Mutating a minibinder against FlgB

The target is FlgB from Clostridia, a rod protein of the flagellar basal body; the sequence used may be one domain of it.

Target sequence: MTNSSIDILSKMMTASTIRHKVHSNNIANINTPNYKRQIVSFEEELRKAVSTNKDTLPLKITNNRHIGSSLNIEPTVLEDKTTSMRTDNNNVDLDLELALLAENTIKFNVLTQSLSQQFGLLRSAIRGGR

Starting binder, 80 residues: DDDIKALLKTFADIAFLYYLGGPNSEALDKLLEEVKEVTEEFGDDPEAEKLLELIEIFQNGDPDEVFEEVFEKIMEILNQ

Predicted structure:
Amino acid sequence: MTNSSIDILSKMMTASTIRHKVHSNNIANINTPNYKRQIVSFEEELRKAVSTNKDTLPLKITNNRHIGSSLNIEPTVLEDKTTSMRTDNNNVDLDLELALLAENTIKFNVLTQSLSQQFGLLRSAIRGGR
Amino acid sequence: DDDIKALLKTFADIAFLYYLGGPNSEALDKLLEEVKEVTEEFGDDPEAEKLLELIEIFQNGDPDEVFEEVFEKIMEILNQ
């Protein structure tokens, strides 16, 4: 019942963590000559995850071993090869990467709050017997 | 139990987020306690007891050191 919401939120938190790491890696390479910033495109993978959950929720997914689906959301990490204004051919824009990191942190915190709410609903269902 | 398997998957995700060094470890700490509390509601269910054991190992250990052991045990339970 609430299990499909928990699974979707967990997948979204995993995707958010991958974005966090990608932008953190870009920032860590701010002084690496020839470095091209990485970006995350996970719209297709998220769409697949939502469609699968929508099609089989809540019954069919829980009957399969789906830990791989939860942990195997694999957003596509791409290089942004755009030309750099820097002389070292590094195209990392520190202000942009920090802004994207901050935005992603806010999304992560919202997701954790949403997941916490789903745990409250699950706890009530267990105590109430369903 | 489908509810316990959902909790196992969520715990695996939380443990992985600790391993990656996610954006907010305090939020993860709170979520982990909530997973533990919900799992305790299942009483003496054998899978719930196993999950509680793994959560305790993870909480009492260094995430970098215990993650692989905990993750492998979770996958074993889920792959049955």

The site is helical and draws on two stretches of the target, N3 to H20 and F108 to R127. It mixes hydrophobic side chains, such as F108, F119 and L122, with polar and charged ones, and the binder meets it mainly with helices 1 and 2 and the loop between them. All structures and effects on binding here are a model's plausible guesses, not measurements.

Step 1 combines K9->E and L31->A, and the pair is predicted to be damaging. The model can no longer place the binder reliably. Binder K9, in helix 1, lay against target I67, while L31, in helix 2, sat among target M13, T112, L115, S116 and F119. Alanine would leave much of that space empty, but the charge reversal at position 9 may also contribute.

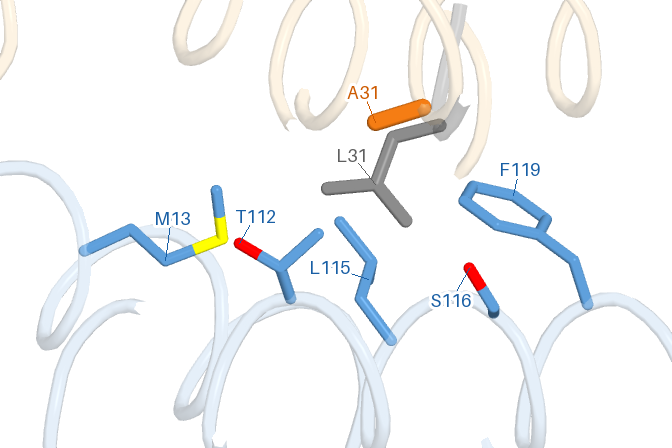
L31->A beside target M13, L115 and F119, with the old side chain gray, the new one orange and target residues blue. Throughout, dashed lines are the polar contacts of just the one model drawn; some don't hold up in repeat predictions, and the text doesn't count them.

Step 2 makes E37->Y and E41->Q in helix 2. The modelled interaction gets weaker, with no trustworthy pose. The binder's E37 formed a salt bridge with target R123, and its E41 with target R127. Both replacements are neutral, so lost charge pairing is a likely cause, though the two effects cannot be separated.

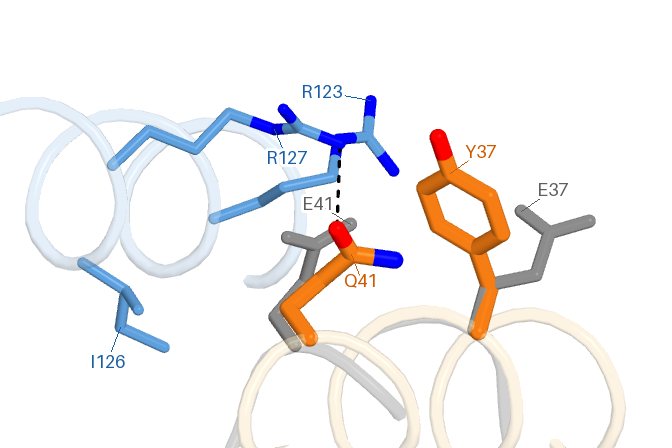
E37->Y and E41->Q with target R123, I126 and R127.

Step 3 tries K9->F alone, giving what is expected to be a weaker binder. Its position on the target becomes uncertain. A ring might seem a good partner for target I67, which the lysine touched, so the old contact does not explain the loss.

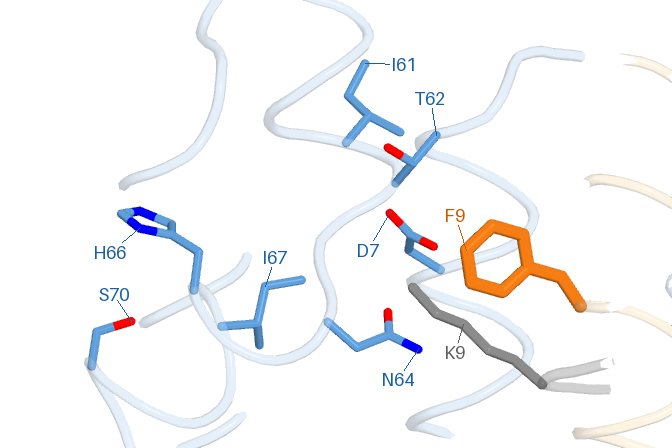
K9->F with target D7, H66 and I67 among the residues drawn.

In step 4, D13->T with M75->W is predicted to be damaging. No dependable pose emerges. Binder D13, in helix 1, rested against target S10, whereas M75, in helix 4, had no lasting target contact. Threonine may suit the polar spot less well, or the bulky tryptophan may disturb the binder's own fold.

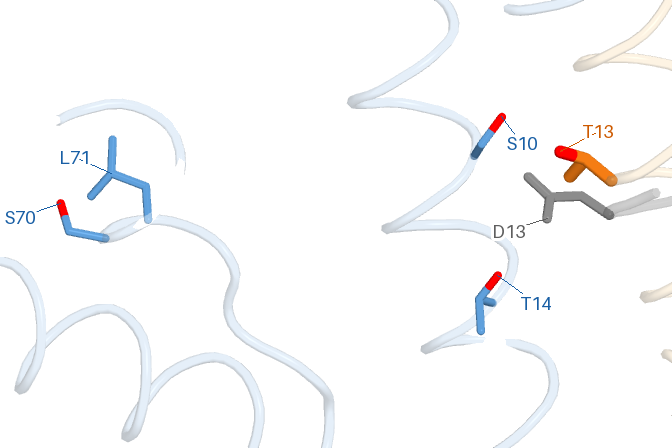
D13->T with target S10, T14, S70 and L71.

Step 5, F42->M in helix 2, is predicted to be tolerated. Methionine touches target I126 as phenylalanine did, so this contact apparently needs no ring. Binder E41 also gains a salt bridge to target R123, without a net benefit. The working design keeps F42.

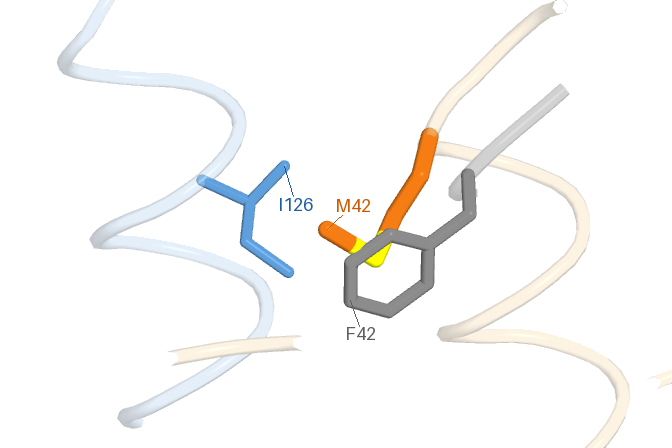
F42->M next to target I126.

With L31->Y in step 6, the modelled interaction gets weaker. The binder loses its well-defined placement. Tyrosine is larger than leucine and carries a hydroxyl, so it probably fits poorly among target M13, L115 and F119. Together with step 1, this suggests a space suited to a medium-sized hydrophobic side chain.

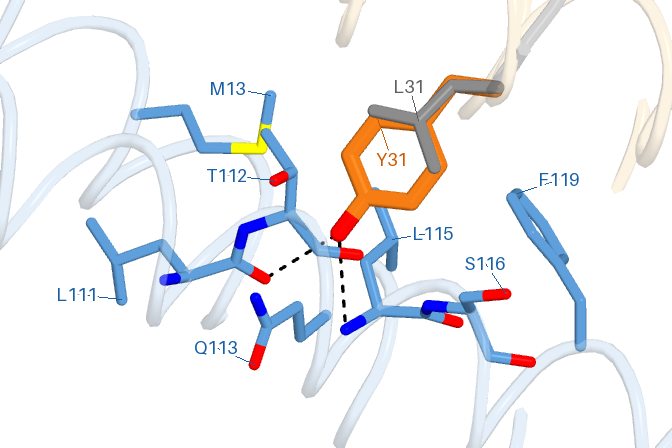
L31->Y among target M13, T112, L115, S116 and F119.

Step 7 makes N79->D in helix 4, and predicted binding stays about the same. Neither side chain holds a consistent contact with the target, which may be why the added charge matters little. The mutation is not kept.

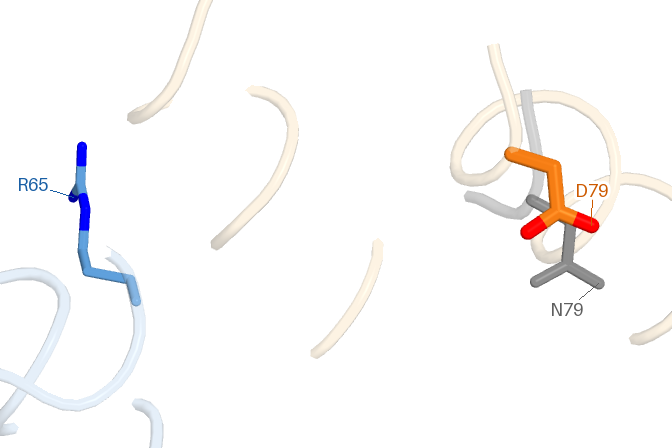
N79->D with target R65.

Step 8 pairs N24->Q with N79->A, and the result is expected to be a weaker binder. The model finds no convincing pose. Binder N24, in the loop, leaned on target F108 and hydrogen-bonded to target N109; glutamine has the same amide but may overreach. As position 79 had no regular target contact, the loop mutation is the likelier cause.

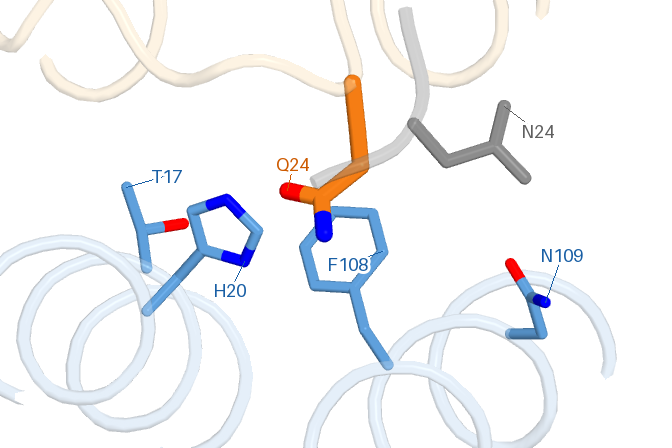
N24->Q with target T17, H20, F108 and N109.

Step 9 brings T10->A and E41->D, which together are predicted to be advantageous. The pose shifts. In helix 1, binder A10 touches target F119 as threonine did, now without a hydroxyl beside the ring. The shorter D41 forms salt bridges with both target R123 and R127, where glutamate paired only with R127. Either mutation could be responsible, and a similar extra bridge brought no gain in step 5. Both enter the working design.

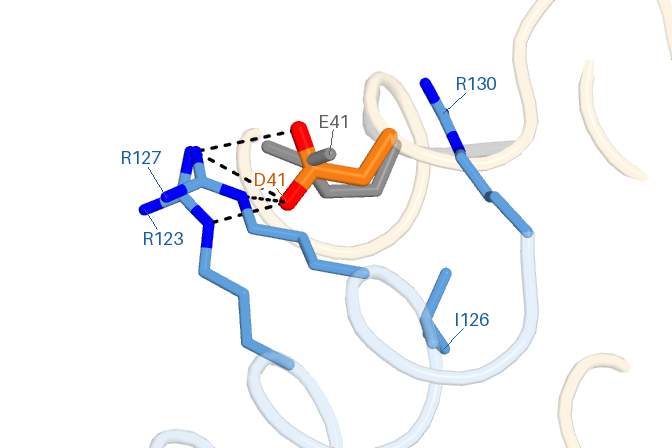
E41->D with target R123, I126, R127 and R130.

In step 10, D13->N and E68->V make the modelled interaction weaker. Binder N13 no longer places a negative charge near target D7, and it trades the aspartate's hydrogen bond to target S10 for one to T14. Position 68, in helix 4, stays clear of the target. Relieving charge repulsion ought to help, so the lost bond or an effect of valine on the binder itself may outweigh it.

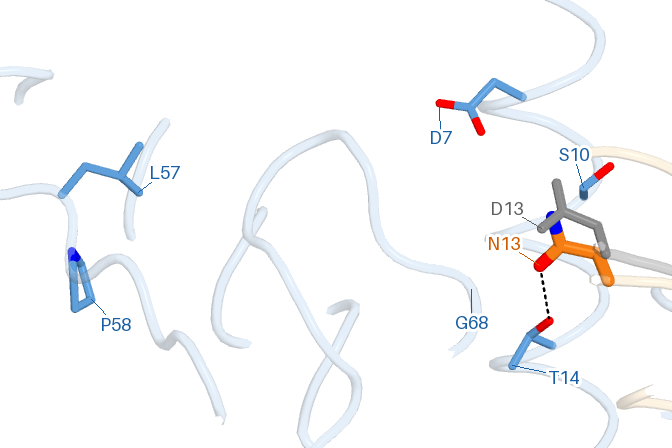
D13->N with target D7, S10 and T14 among the residues drawn.

Step 11, E40->Q, is predicted to be tolerated. Although it lies in helix 2 right beside binder D41, this position has no persistent target contact before or after, so its charge seems dispensable. The working design is unchanged.

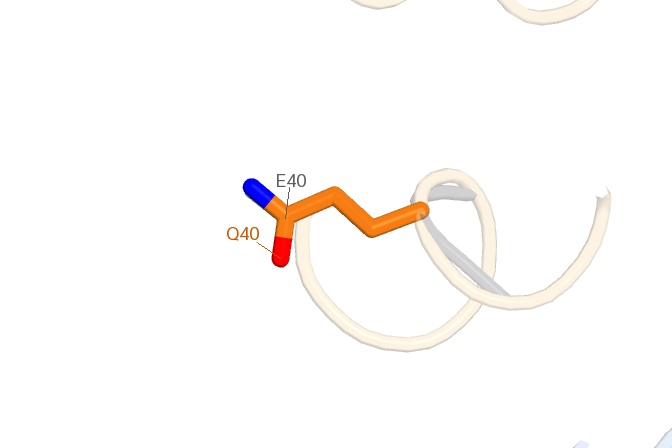
E40->Q, with the old binder laid onto the new pose and no target residue close enough to be drawn.

Step 12 tries V38->R and is predicted to be severely damaging. The pose becomes unreliable. Binder V38, in helix 2, was tucked against target L122 and R123. Arginine probably crowds this spot while bringing a positive charge up to the target's own arginine.

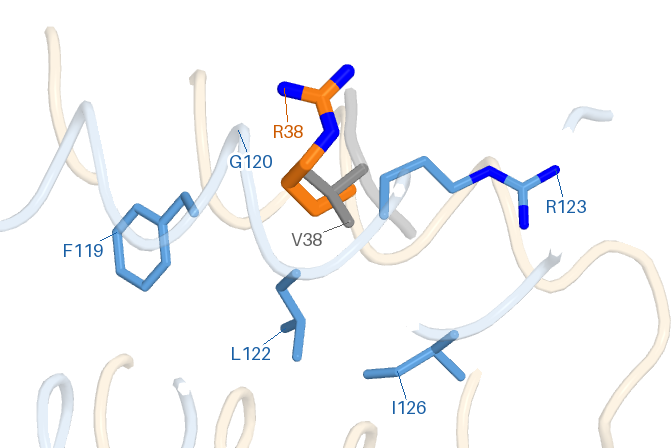
V38->R with target F119, L122, R123 and I126.

After L17->A in step 13, the design is expected to be a much stronger binder. The leucine in helix 1 pressed against target M13 and T14; the alanine meets target T17 in a shifted pose. Binder D13 gains a hydrogen bond to target T14, and binder F16 reaches target I18. In exchange, binder L20 loses a backbone hydrogen bond to target K21, and binder L31 loses touch with target M13. The smaller side chain plausibly lets the helix settle into a better position. A17 joins the working design.

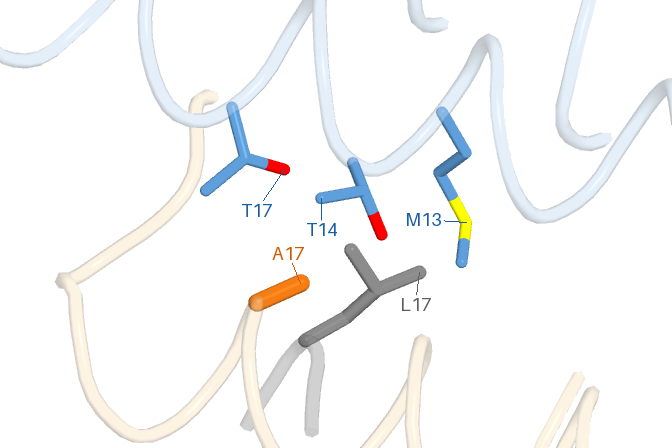
L17->A with target M13, T14 and T17.

Step 14 combines P23->V and F42->G, and the modelled interaction gets stronger. In the loop, binder V23 keeps proline's contacts with target H20 and F108 and swaps target T105 for T17. Binder G22 gains a backbone hydrogen bond to target H20, and binder L20 now meets target I18. Meanwhile binder G42 only grazes target I126. A better-seated loop is the natural reading, though neither mutation is tested alone. Both are carried forward.

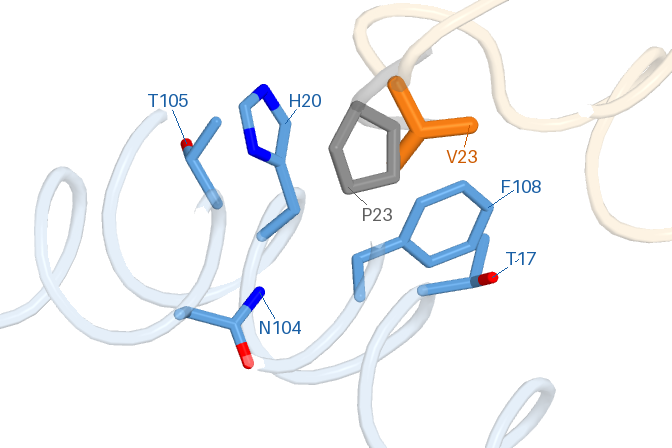
P23->V with target T17, H20, T105 and F108.

Step 15 makes V23->G and E34->Q, a pair predicted to be damaging. Binder Q34, in helix 2, keeps glutamate's contacts with target S116 and F119 and adds a hydrogen bond to the S116 backbone. Binder G23, however, leaves target T17 and H20 and hardly reaches F108. Its neighbours let go too: G22 loses its bond to target H20, and N24 its hold on target F108 and N109. This points to a loosened loop.

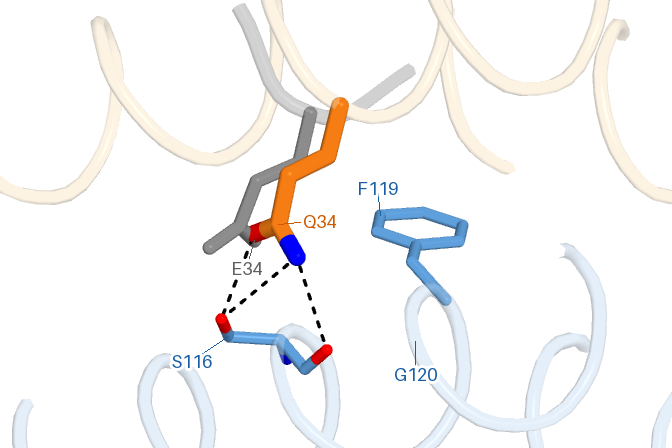
E34->Q with target S116, F119 and G120.

Step 16 tries E34->Q again, now with A6->E, and the pair is predicted to be tolerated. Binder Q34 bonds to target S116 as in step 15. In helix 1, binder E6 gives up alanine's contact with target N3 and sits near the like-charged target D7. Opposing effects could cancel, but the result adds to the suspicion that glycine caused the previous loss. Neither mutation is kept.

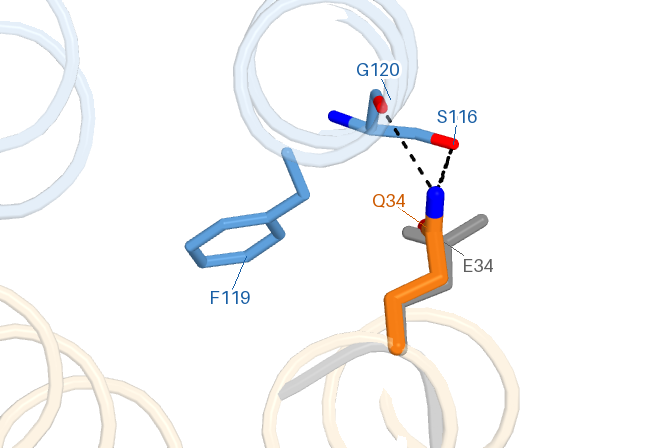
E34->Q with target S116, F119 and G120, the old binder laid onto the new pose.

Step 17 joins D13->Q with V23->G, giving what is expected to be a much weaker binder. Binder Q13 retains the contact with target S10 and the hydrogen bond to T14, and extends to target K11 and L71, bonding to the latter's backbone. Binder I14 and L28 also pick up target F119 and M13, respectively. Yet G23 again loses target H20 and only brushes T17 and F108. The added contacts do not rescue the design, and they do not explain why it falls further than in step 15.

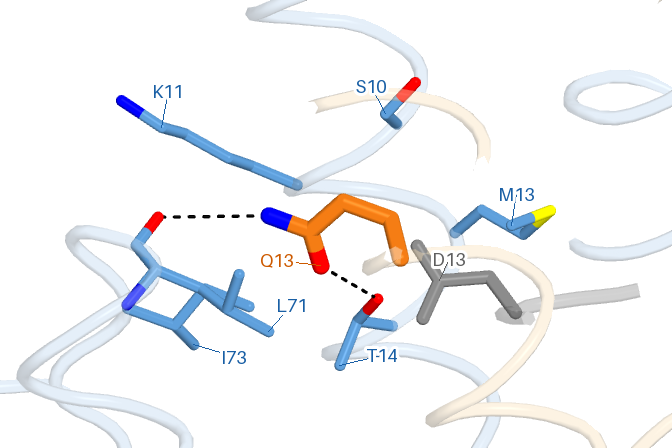
D13->Q with target S10, K11, T14 and L71 among the residues drawn.

The best design overall is the working design from step 14, carrying T10->A, L17->A, P23->V, E41->D and F42->G. It has a confidently modelled interface and is expected to be a much stronger binder than the start.

Final sequence: DDDIKALLKAFADIAFAYYLGGVNSEALDKLLEEVKEVTEDGGDDPEAEKLLELIEIFQNGDPDEVFEEVFEKIMEILNQ

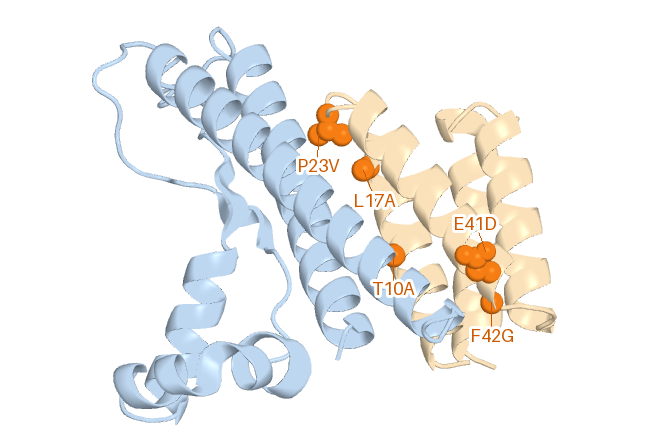
The final complex, with the target pale blue, the binder pale orange and the side chains that differ from the start as orange spheres.

Against this target, the predictions favor a closely fitting hydrophobic middle. Binder L7, A10, L31, V35 and V38 gather around target F119, with L115 and L122 alongside. Leucine suits position 31 and valine position 38, while alanine rather than leucine at 17, facing target T17, gives the clearest single gain.

At one end, the predictions favor a loop with V23 against target T17, H20 and F108, and N24 bonded to target N109. At the other, they favor acids at 37 and 41 for target R123 and R127. Position 34 can reach target S116 with an acid or an amide, and 42 needs no large side chain. Aspartate at 13 and lysine at 9 are best retained, although 13 was only changed in pairs and the preference at 9 is unexplained. The substitutions to avoid are tyrosine at 31, arginine at 38, phenylalanine at 9, neutral residues at both 37 and 41, and probably alanine at 31, glycine at 23 and glutamine at 24.